# Tuning an antibody against a TF-B3 domain

The target is a TF-B3 domain-containing protein from Malvoideae, possibly a single domain of it: MSMISKQLTKSDIEKSLLMPTDSFGTFPVPFEGDPFFNVTAVDGTGKAWDFPCFVQPSEGIVSVGWLRFLSGKDVRAGDTVFLHRKPMDDGGGDLTASAKLKIEVKRKIRLMGEDIWAVLQ

The starting binder is an antibody Fv: VH: QVQLVQSGAEVKKPGASVKVSCKASGYEILLSPIHWVRQAPGQGLEWVGWIPFFKDETFYAQKFRGRVTMTRDTSISTAYMELSRLRSDDTAVYYCARGWTVLIGPPPGDYPWGRGTLVTVSS VL: QAVLTQPPSVSGAPGQRVTISCTGSSSNIGAGLSVHWYQQLPGTAPKLLIYENNKRPSGVPDRFSGSKSGTSASLAITGLQAEDEADYYCQSYESNGYDVVFGGGTQLTVL

Here is the predicted structure of the unmutated complex.
């Protein structure tokens, strides 16, 4: 099980989420494919979201269209997005078709002298 | 049923501008870009540019930069292409097309083109 | 001038196999960018025929197939039928990911 996180910039929140090209899976080396693709991720409530993505192969970055996901969540610059990737099928069968990325945005808060993560929903 | 419905034919004089609309339905418009492609009579396909609905950035073929503007209104699922300072060699059918995208998993449904909008530039 | 080079025309008899080549360069197909193919029947808008080099959308018969190697791609049509008479275009991207390039088109005649 792997986890990727990014502290969000103002641009990520107002325009599109910028991530390295390998954030959603392994791209071939050298690059092979189409610059446009969609990624499905499930949030903490179990709702699935489709995110349009555009990769710039020569720059090594992907732009993720996620403003609908942010709507109503009061996300701010400095908050952190977490992406959890499960390994491909390591059990009995091909149930990995339902195993997708999990996405959450969290805010670090200080409570009783401790830092904890509050999920923004 | 995925559909792209374009505005009707236009007749313009040289030096004028034209604005063509493309209304999308039957899919989540933020998941696919809209491309604009033109075809002069008896000629091949020529890419004009594209606009992703999820970002406010546009990409134009070099030949059209400075004369073309592509915009979107996501509230009515509509893309627009405006071409200014028209000349007779801008006479063409202008198509909008859903840019294809691939989900992780089976590919999505239809990738239609609009029926085209004939723009005729003559004096 | 088209960035991707296609033969202007090809022909074949019913039942035969034809191929249409699409030659690019190291800055597009050779950089790993996908090739898509479109069919344009007379008087109609183009229609997606092959995507991601060799995949068929729903409704496209398996007698249409695509391949890519090096800086070139190929569309093959087997069991040629009269309704296959159309113009065929290949399309890819420049290595920046956002500039789209088309082939000049190939007119297929069924004899």
């Amino acid at each position: 099980m792997s986890m990727i996180s990014k502290q969000l910039t103002k641009s990520d929140i107002e325009k599109s989420l910028l991530m390295p090209t390998d954030s959603f899976g392994t791209f071939p080396v050298p690059f092979e494919g189409d610059p446009f693709f969609n990624v499905t991720a499930v949030d903490g409530t179990g709702k699935a979201w489709d995110f349009p993505c555009f990769v710039q192969p020569s720059e090594g970055i992907v732009s993720v269209g996620w403003l609908r996901f942010l709507s109503g969540k009061d996300v701010r610059a400095g908050d952190t997005v977490f992406l959890h990737r499960k390994p491909m099928d390591d059990g009995g069968g091909d149930l990995t078709a339902s195993a997708k990325l999990k996405i959450e945005v969290k805010r670090k808060i200080r409570l009783m002298g401790e830092d904890i993560w509050a999920v923004l929903q | 049923q995925v559909q792209l419905v374009q505005s009707g034919a236009e007749v313009k004089k040289p030096g004028a501008s034209v604005k063509v609309s493309c209304k999308a339905s039957g899919y989540e418009i933020l998941l696919s870009p809209i491309h604009w492609v033109r075809q002069a009579p008896g000629q091949g396909l020529e890419w004009v540019g594209w606009i992703p609905f999820f970002k406010d950035e546009t990409f134009y073929a070099q030949k059209f930069r400075g004369r073309v503007t592509m915009t979107r209104d996501t509230s009515i699922s509509t893309a627009y292409m405006e071409l200014s300072r028209l000349r007779s060699d801008d006479t063409a059918v202008y198509y909008c097309a859903r840019g294809w995208t691939v989900l992780i998993g089976p590919p999505p449904g239809d990738y239609p083109w609009g029926r085209g909008t004939l723009v005729t530039v003559s004096s | 001038q088209a960035v991707l080079t296609q033969p202007p025309s090809v022909s074949g008899a019913p039942g035969q196999r034809v191929t249409i080549s699409c030659t690019g360069s190291s800055s597009n197909i050779g950089a790993g960018l996908s090739v898509h193919w479109y069919q344009q029947l007379p008087g109609t808008a183009p229609k997606l025929l092959i995507y991601e080099n060799n995949k068929r959308p729903s409704g496209v018969p398996d007698r249409f197939s695509g391949s890519k190697s090096g800086t070139s791609a190929s569309l093959a049509i087997t069991g040629l039928q009269a309704e296959d008479e159309a113009d065929y275009y290949c399309q890819s991207y420049e290595s920046n990911g956002y500039d789209v390039v088309f082939g000049g088109g190939t007119q297929l005649t069924v004899l």

The site includes a target loop around Glu32 to Pro35, strands carrying Phe36, Asn38, Pro52, Phe54 and Ser63, and helical Arg68. Numbering runs sequentially along each chain, without an antibody scheme. All structures, and all verdicts on binding, are computed rather than measured. Each design modifies the best so far, called the working design.

## 1. Heavy-chain Val102

Problem: What does heavy-chain p.Val102Arg do in CDR-H3?

Solution: Predicted affinity rises, and the substitution is kept. Valine offers a backbone hydrogen bond to target Asn38. Arginine retains it, packs against target Phe31, Asp34 and Phe37, and bonds to the backbones of Asp34 and Phe36. Its longer reach probably helps.

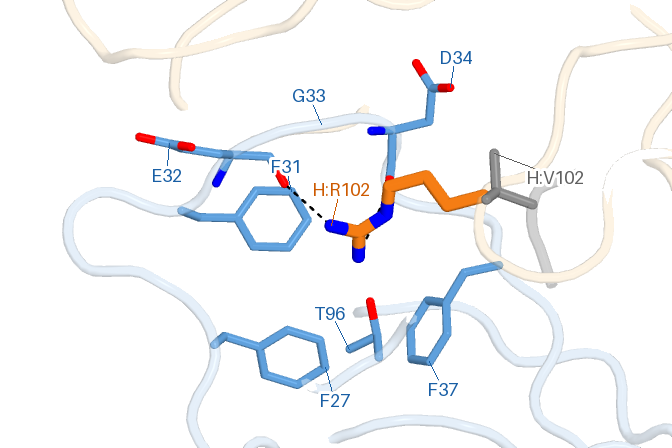
Heavy-chain p.Val102Arg, with the old side chain gray, the new one orange, and target residues including Phe31, Asp34 and Phe37 blue. Only one of the repeated predictions is pictured each time, with dashes for its possible hydrogen bonds; the description keeps to bonds found in a majority of the models.

## 2. Heavy-chain Pro106

Problem: How does heavy-chain p.Pro106Gly fare in the same loop?

Solution: It comes out ahead in the prediction and is carried forward. Neither residue touches the target consistently, but heavy-chain Trp100 and Thr101 gain packing against target Asp34 and Phe37, respectively. Glycine's flexibility may let the loop settle.

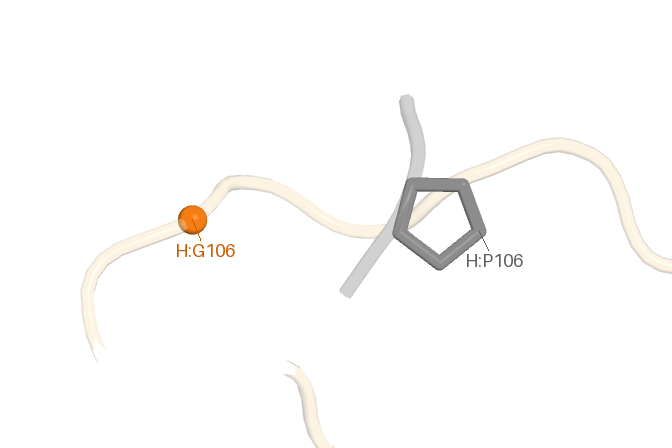
Heavy-chain p.Pro106Gly, with the old binder overlaid on the new pose and no target residue close enough to draw.

## 3. Heavy-chain Ile104, light-chain Glu52 and Tyr93

Problem: What follows from heavy-chain p.Ile104Phe + light-chain p.Glu52Ser + light-chain p.Tyr93Glu?

Solution: Predicted affinity falls sharply, so the working design stands. No reliable pose emerges, leaving only the old contacts as clues. Ile104 grazes target Phe37 to Val39, Glu52 lies near like-charged target Asp34, and Tyr93 hydrogen-bonds to that aspartate. Glutamate at 93 could repel it, though no substitution can be singled out.

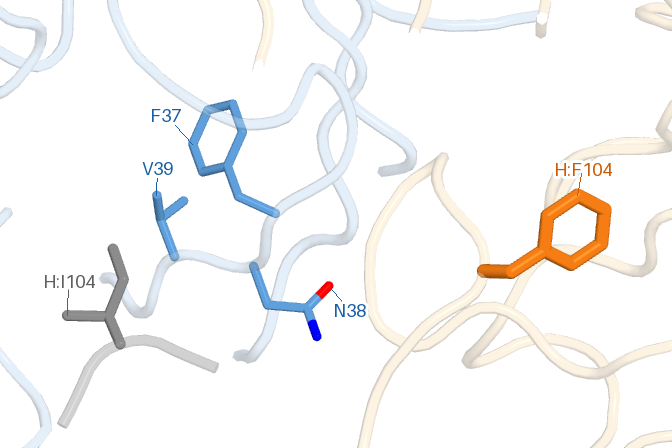
Heavy-chain p.Ile104Phe, overlaid on the earlier pose beside target Phe37, Asn38 and Val39.

## 4. Heavy-chain Phe54

Problem: Does heavy-chain p.Phe54Ile in CDR-H2 change anything?

Solution: Predicted affinity holds about level, and phenylalanine stays. Its ring covers target Phe36, Pro52, Phe54 and Ser63 to Gly65, whereas isoleucine finds no lasting contact. Neighbours may compensate: heavy-chain Pro52 now meets target Phe36, and heavy-chain Phe53 meets target Cys53 and Phe54.

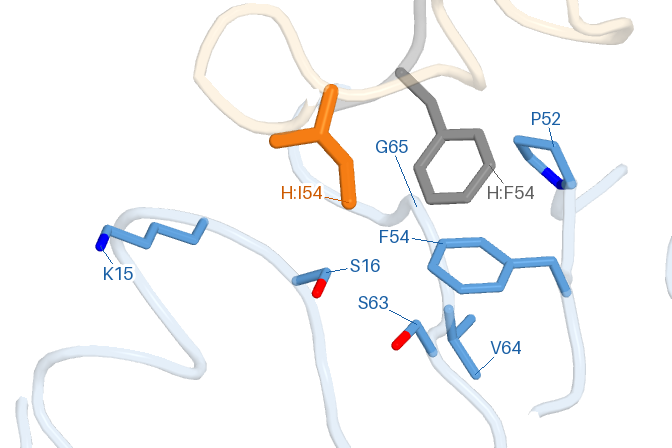
Heavy-chain p.Phe54Ile near target Pro52, Phe54 and Ser63 to Gly65.

## 5. Heavy-chain Phe54, light-chain Gly32 and Tyr98

Problem: What about heavy-chain p.Phe54Leu + light-chain p.Gly32Tyr + light-chain p.Tyr98Ser?

Solution: The trio is predicted to impair binding greatly and is dropped. Leucine leaves the ring's patch for target Lys15 and Ser16, Tyr32 adds packing against target Glu32, and Ser98 keeps target Phe54 but loses Gln56. Heavy-chain Phe53 again gains contacts, without rescuing this design. The blame cannot be apportioned.

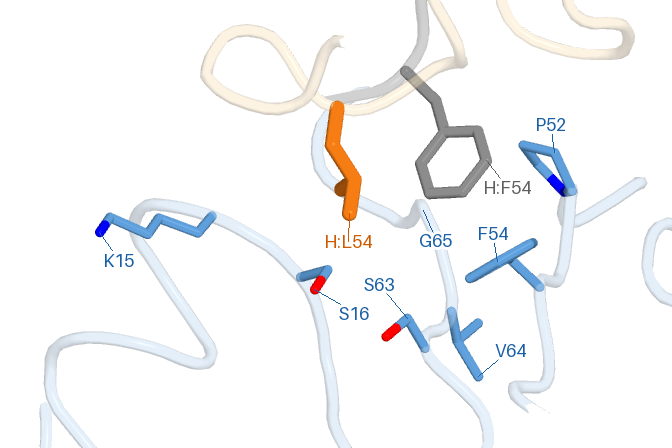
Heavy-chain p.Phe54Leu with target Lys15, Ser16, Pro52 and Phe54.

## 6. Heavy-chain Leu31

Problem: How does CDR-H1 respond to heavy-chain p.Leu31His?

Solution: The design comes out behind in the prediction, so leucine remains. Leucine rests against target Asn38 and Pro52, while histidine shows only a backbone hydrogen bond to Asn38. Lost nonpolar packing is a likely cost.

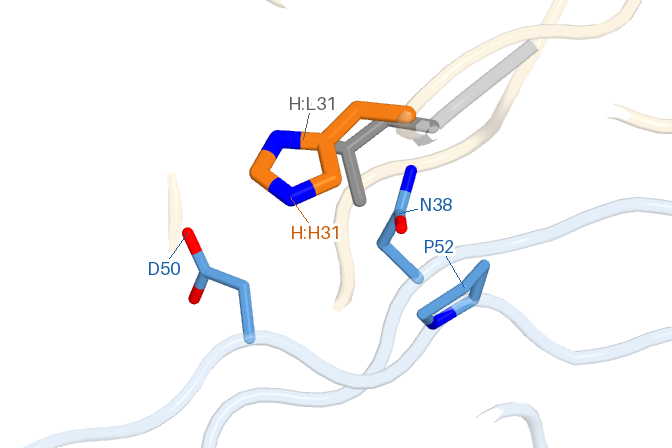
Heavy-chain p.Leu31His beside target Asn38, Asp50 and Pro52.

## 7. Heavy-chain Leu31 again

Problem: Where does heavy-chain p.Leu31Gln land?

Solution: Far behind in the prediction, and it is set aside. Glutamine likewise has a backbone bond to target Asn38 without leucine's packing. Both results suggest a hydrophobic preference, although the contacts do not explain glutamine's larger penalty.

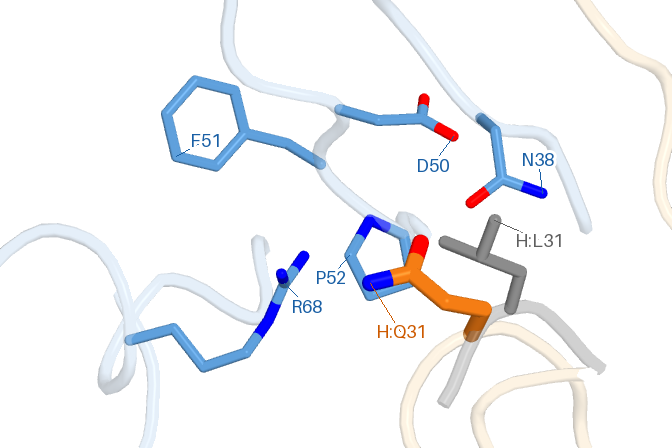
Heavy-chain p.Leu31Gln with target Asn38, Asp50, Pro52 and Arg68.

## 8. Heavy-chain Pro52

Problem: What is the effect of heavy-chain p.Pro52Leu in CDR-H2?

Solution: It is predicted to improve binding and joins the working design. Proline only brushes target Phe36, but leucine lies against both Phe36 and Phe54, plausibly filling space beside these nonpolar rings. Heavy-chain Arg102 also gains a salt bridge to target Glu32.

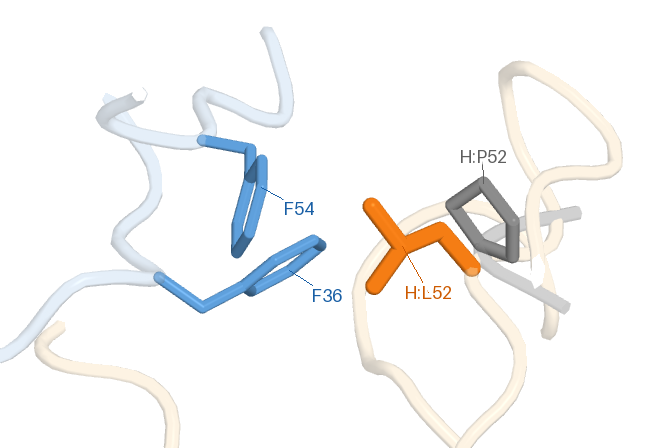
Heavy-chain p.Pro52Leu beside target Phe36 and Phe54.

## 9. Heavy-chain Pro33, light-chain Ser34 and Asn96

Problem: How does heavy-chain p.Pro33Ser + light-chain p.Ser34Tyr + light-chain p.Asn96Gln compare?

Solution: Predicted affinity falls steeply, and none is kept. Serine gives up most of proline's contact with target Phe36. Tyr34 trades some hydrogen bonding for packing against target Gly33 and Asp34, while position 96 has no stable contact either way. Heavy-chain Arg102 loses its salt bridge. Uncovering Phe36 may hurt, but that change is not isolated.

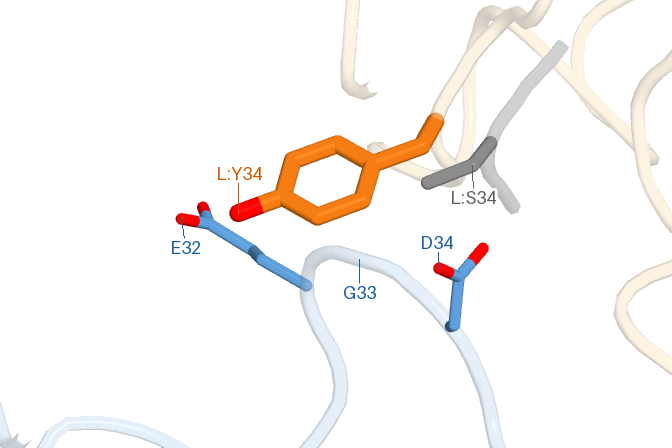
Light-chain p.Ser34Tyr near target Glu32, Gly33 and Asp34.

## 10. Heavy-chain Ser32

Problem: What happens with heavy-chain p.Ser32Glu in CDR-H1?

Solution: A large fall in predicted affinity leaves serine in place. Serine has no regular partner, and glutamate gains a hydrogen bond to target Asn38. However, heavy-chain Leu31 loses its packing and backbone bond there, suggesting that the new contact displaces more useful ones.

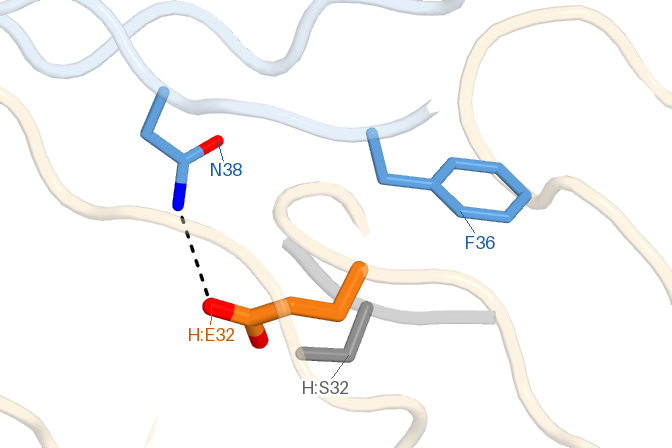
Heavy-chain p.Ser32Glu beside target Phe36 and Asn38.

## 11. Heavy-chain Phe59, light-chain Leu33 and Glu52

Problem: Does heavy-chain p.Phe59Tyr + light-chain p.Leu33Lys + light-chain p.Glu52Lys shift the balance?

Solution: Predicted binding is essentially unchanged, and the working design stays. Position 59 loses target Phe54. Lys33 exchanges packing against target Phe31 and Gly33 for a hydrogen bond to Phe31's backbone. Lys52 removes a like charge near target Asp34 but hardly reaches Glu32. Gains and losses may cancel.

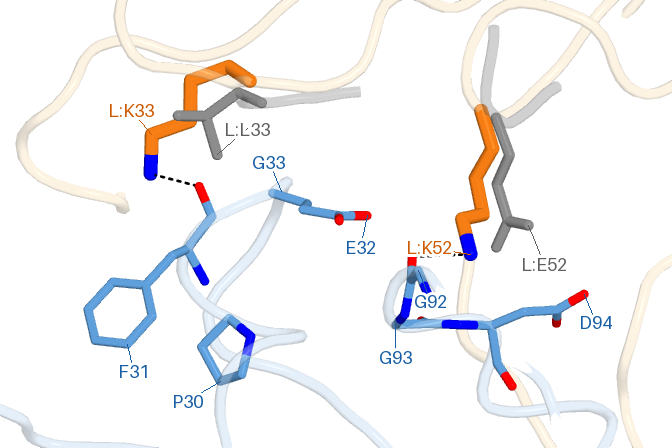
Light-chain p.Leu33Lys + p.Glu52Lys near target Phe31, Glu32 and Gly33, with the old binder overlaid on the new pose.

## 12. Heavy-chain Phe54 again

Problem: What does heavy-chain p.Phe54Met bring?

Solution: It is predicted to impair binding severely and is discarded. Of the broad patch under the ring, methionine retains only target Pro52. Unlike isoleucine, it brings no new packing from neighbours, which may explain the difference.

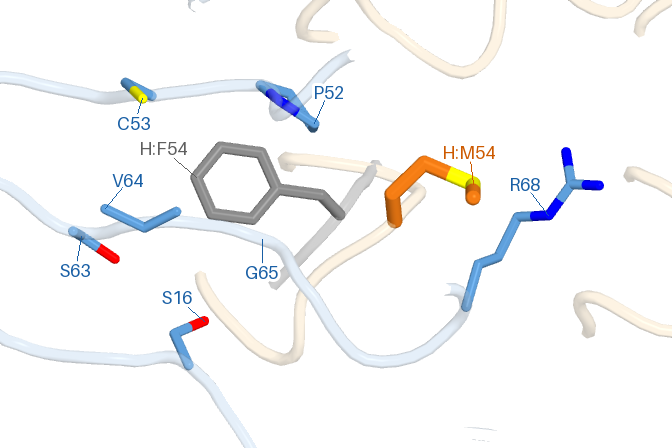
Heavy-chain p.Phe54Met with target Pro52, Cys53 and Ser63 to Gly65.

## 13. Heavy-chain Glu28, light-chain Ser34 and Tyr98

Problem: How does heavy-chain p.Glu28Asp + light-chain p.Ser34Tyr + light-chain p.Tyr98Arg fare?

Solution: Predicted affinity rises, and all three are adopted. Asp28 preserves the salt bridge to target Arg68, and Arg98 keeps target Phe54 while losing Pro57. Tyr34 gives up serine's hydrogen bond to target Asp34, but bonds to Glu32 and lies along Glu32 to Asp34. That coverage may help, though tyrosine is never tested alone and also appears in design 9.

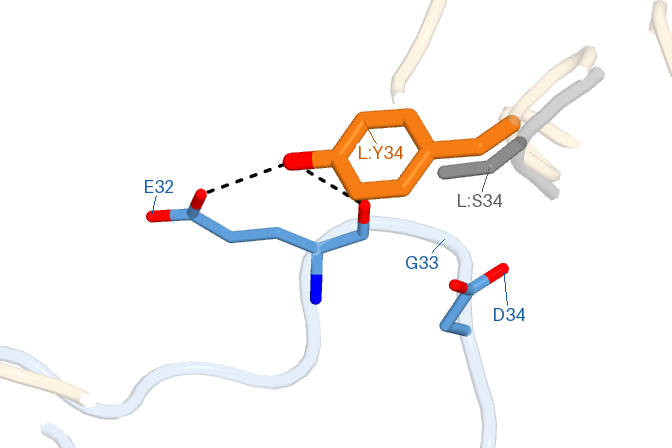
Light-chain p.Ser34Tyr alongside target Glu32, Gly33 and Asp34.

## 14. Light-chain Leu33

Problem: What does light-chain p.Leu33Thr do in CDR-L1?

Solution: The prediction is roughly a tie, so leucine stays. Packing against target Gly33 gives way to a backbone bond with Glu32, while light-chain Tyr34 loses its packing on that glutamate, apparently an even trade.

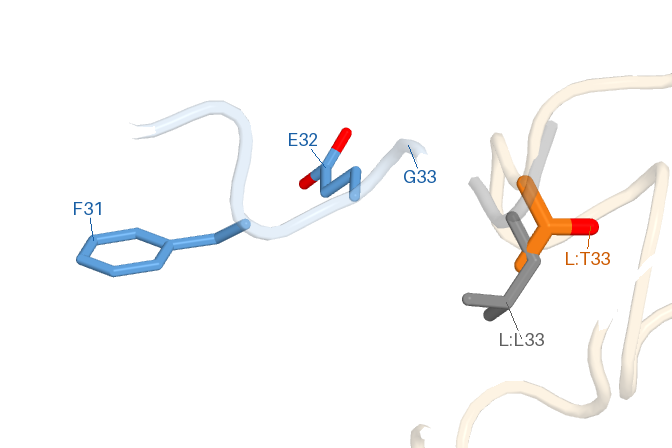
Light-chain p.Leu33Thr near target Phe31, Glu32 and Gly33.

## 15. Heavy-chain Leu30

Problem: How does heavy-chain p.Leu30Tyr in CDR-H1 compare?

Solution: Predicted affinity scarcely moves, and the substitution is not kept. Leucine touches target Arg68, and tyrosine also reaches Pro52 and Gly65. The contacts do not reveal why the wider footprint adds nothing.

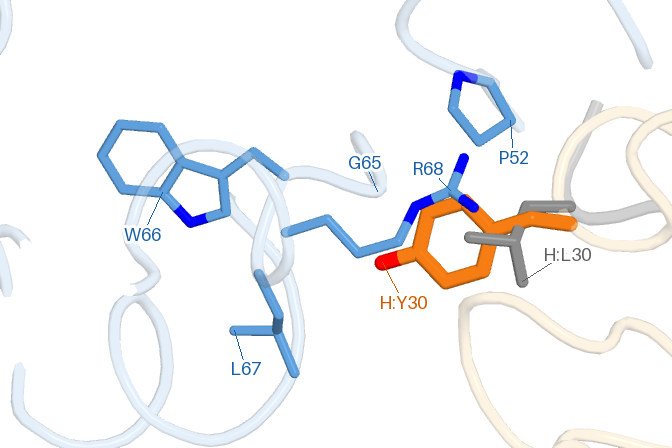
Heavy-chain p.Leu30Tyr beside target Pro52, Gly65 and Arg68.

## What this target wants

Design 13 is the best overall, far ahead of the start in the prediction: VH: QVQLVQSGAEVKKPGASVKVSCKASGYDILLSPIHWVRQAPGQGLEWVGWILFFKDETFYAQKFRGRVTMTRDTSISTAYMELSRLRSDDTAVYYCARGWTRLIGGPPGDYPWGRGTLVTVSS VL: QAVLTQPPSVSGAPGQRVTISCTGSSSNIGAGLYVHWYQQLPGTAPKLLIYENNKRPSGVPDRFSGSKSGTSASLAITGLQAEDEADYYCQSYESNGRDVVFGGGTQLTVL

It carries heavy-chain p.Glu28Asp + p.Pro52Leu + p.Val102Arg + p.Pro106Gly and light-chain p.Ser34Tyr + p.Tyr98Arg.

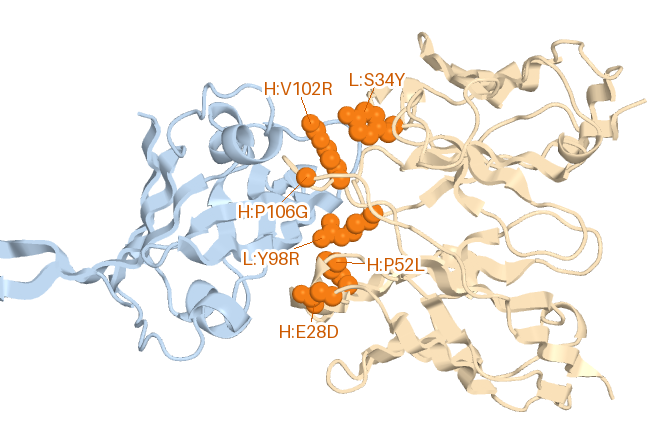
The final complex, with the target pale blue, the binder pale orange and side chains that differ from the start as orange spheres.

The predictions favor a hydrophobic centre. Heavy-chain Pro33, Trp50 and Leu52 gather around target Phe36, the latter two also covering target Phe54. Heavy-chain Leu31 and Phe54 extend this packing across target Pro52.

In heavy-chain CDR-H3, they favor long-reaching arginine at 102 and flexible glycine at 106, with the backbones of 102 and 104 bonding to target Asn38. The target's acidic loop is met by light-chain Tyr34, His36 and Tyr93, rings able to pack or donate hydrogen bonds. An acid at heavy-chain 28 pairs with target Arg68.

They disfavor polar replacements at heavy-chain 31, glutamate at 32 and methionine at 54. Serine at heavy-chain 33 and glutamate at light-chain 93 are suspect, but only from combined substitutions. Any added contact is best weighed against what its neighbours lose.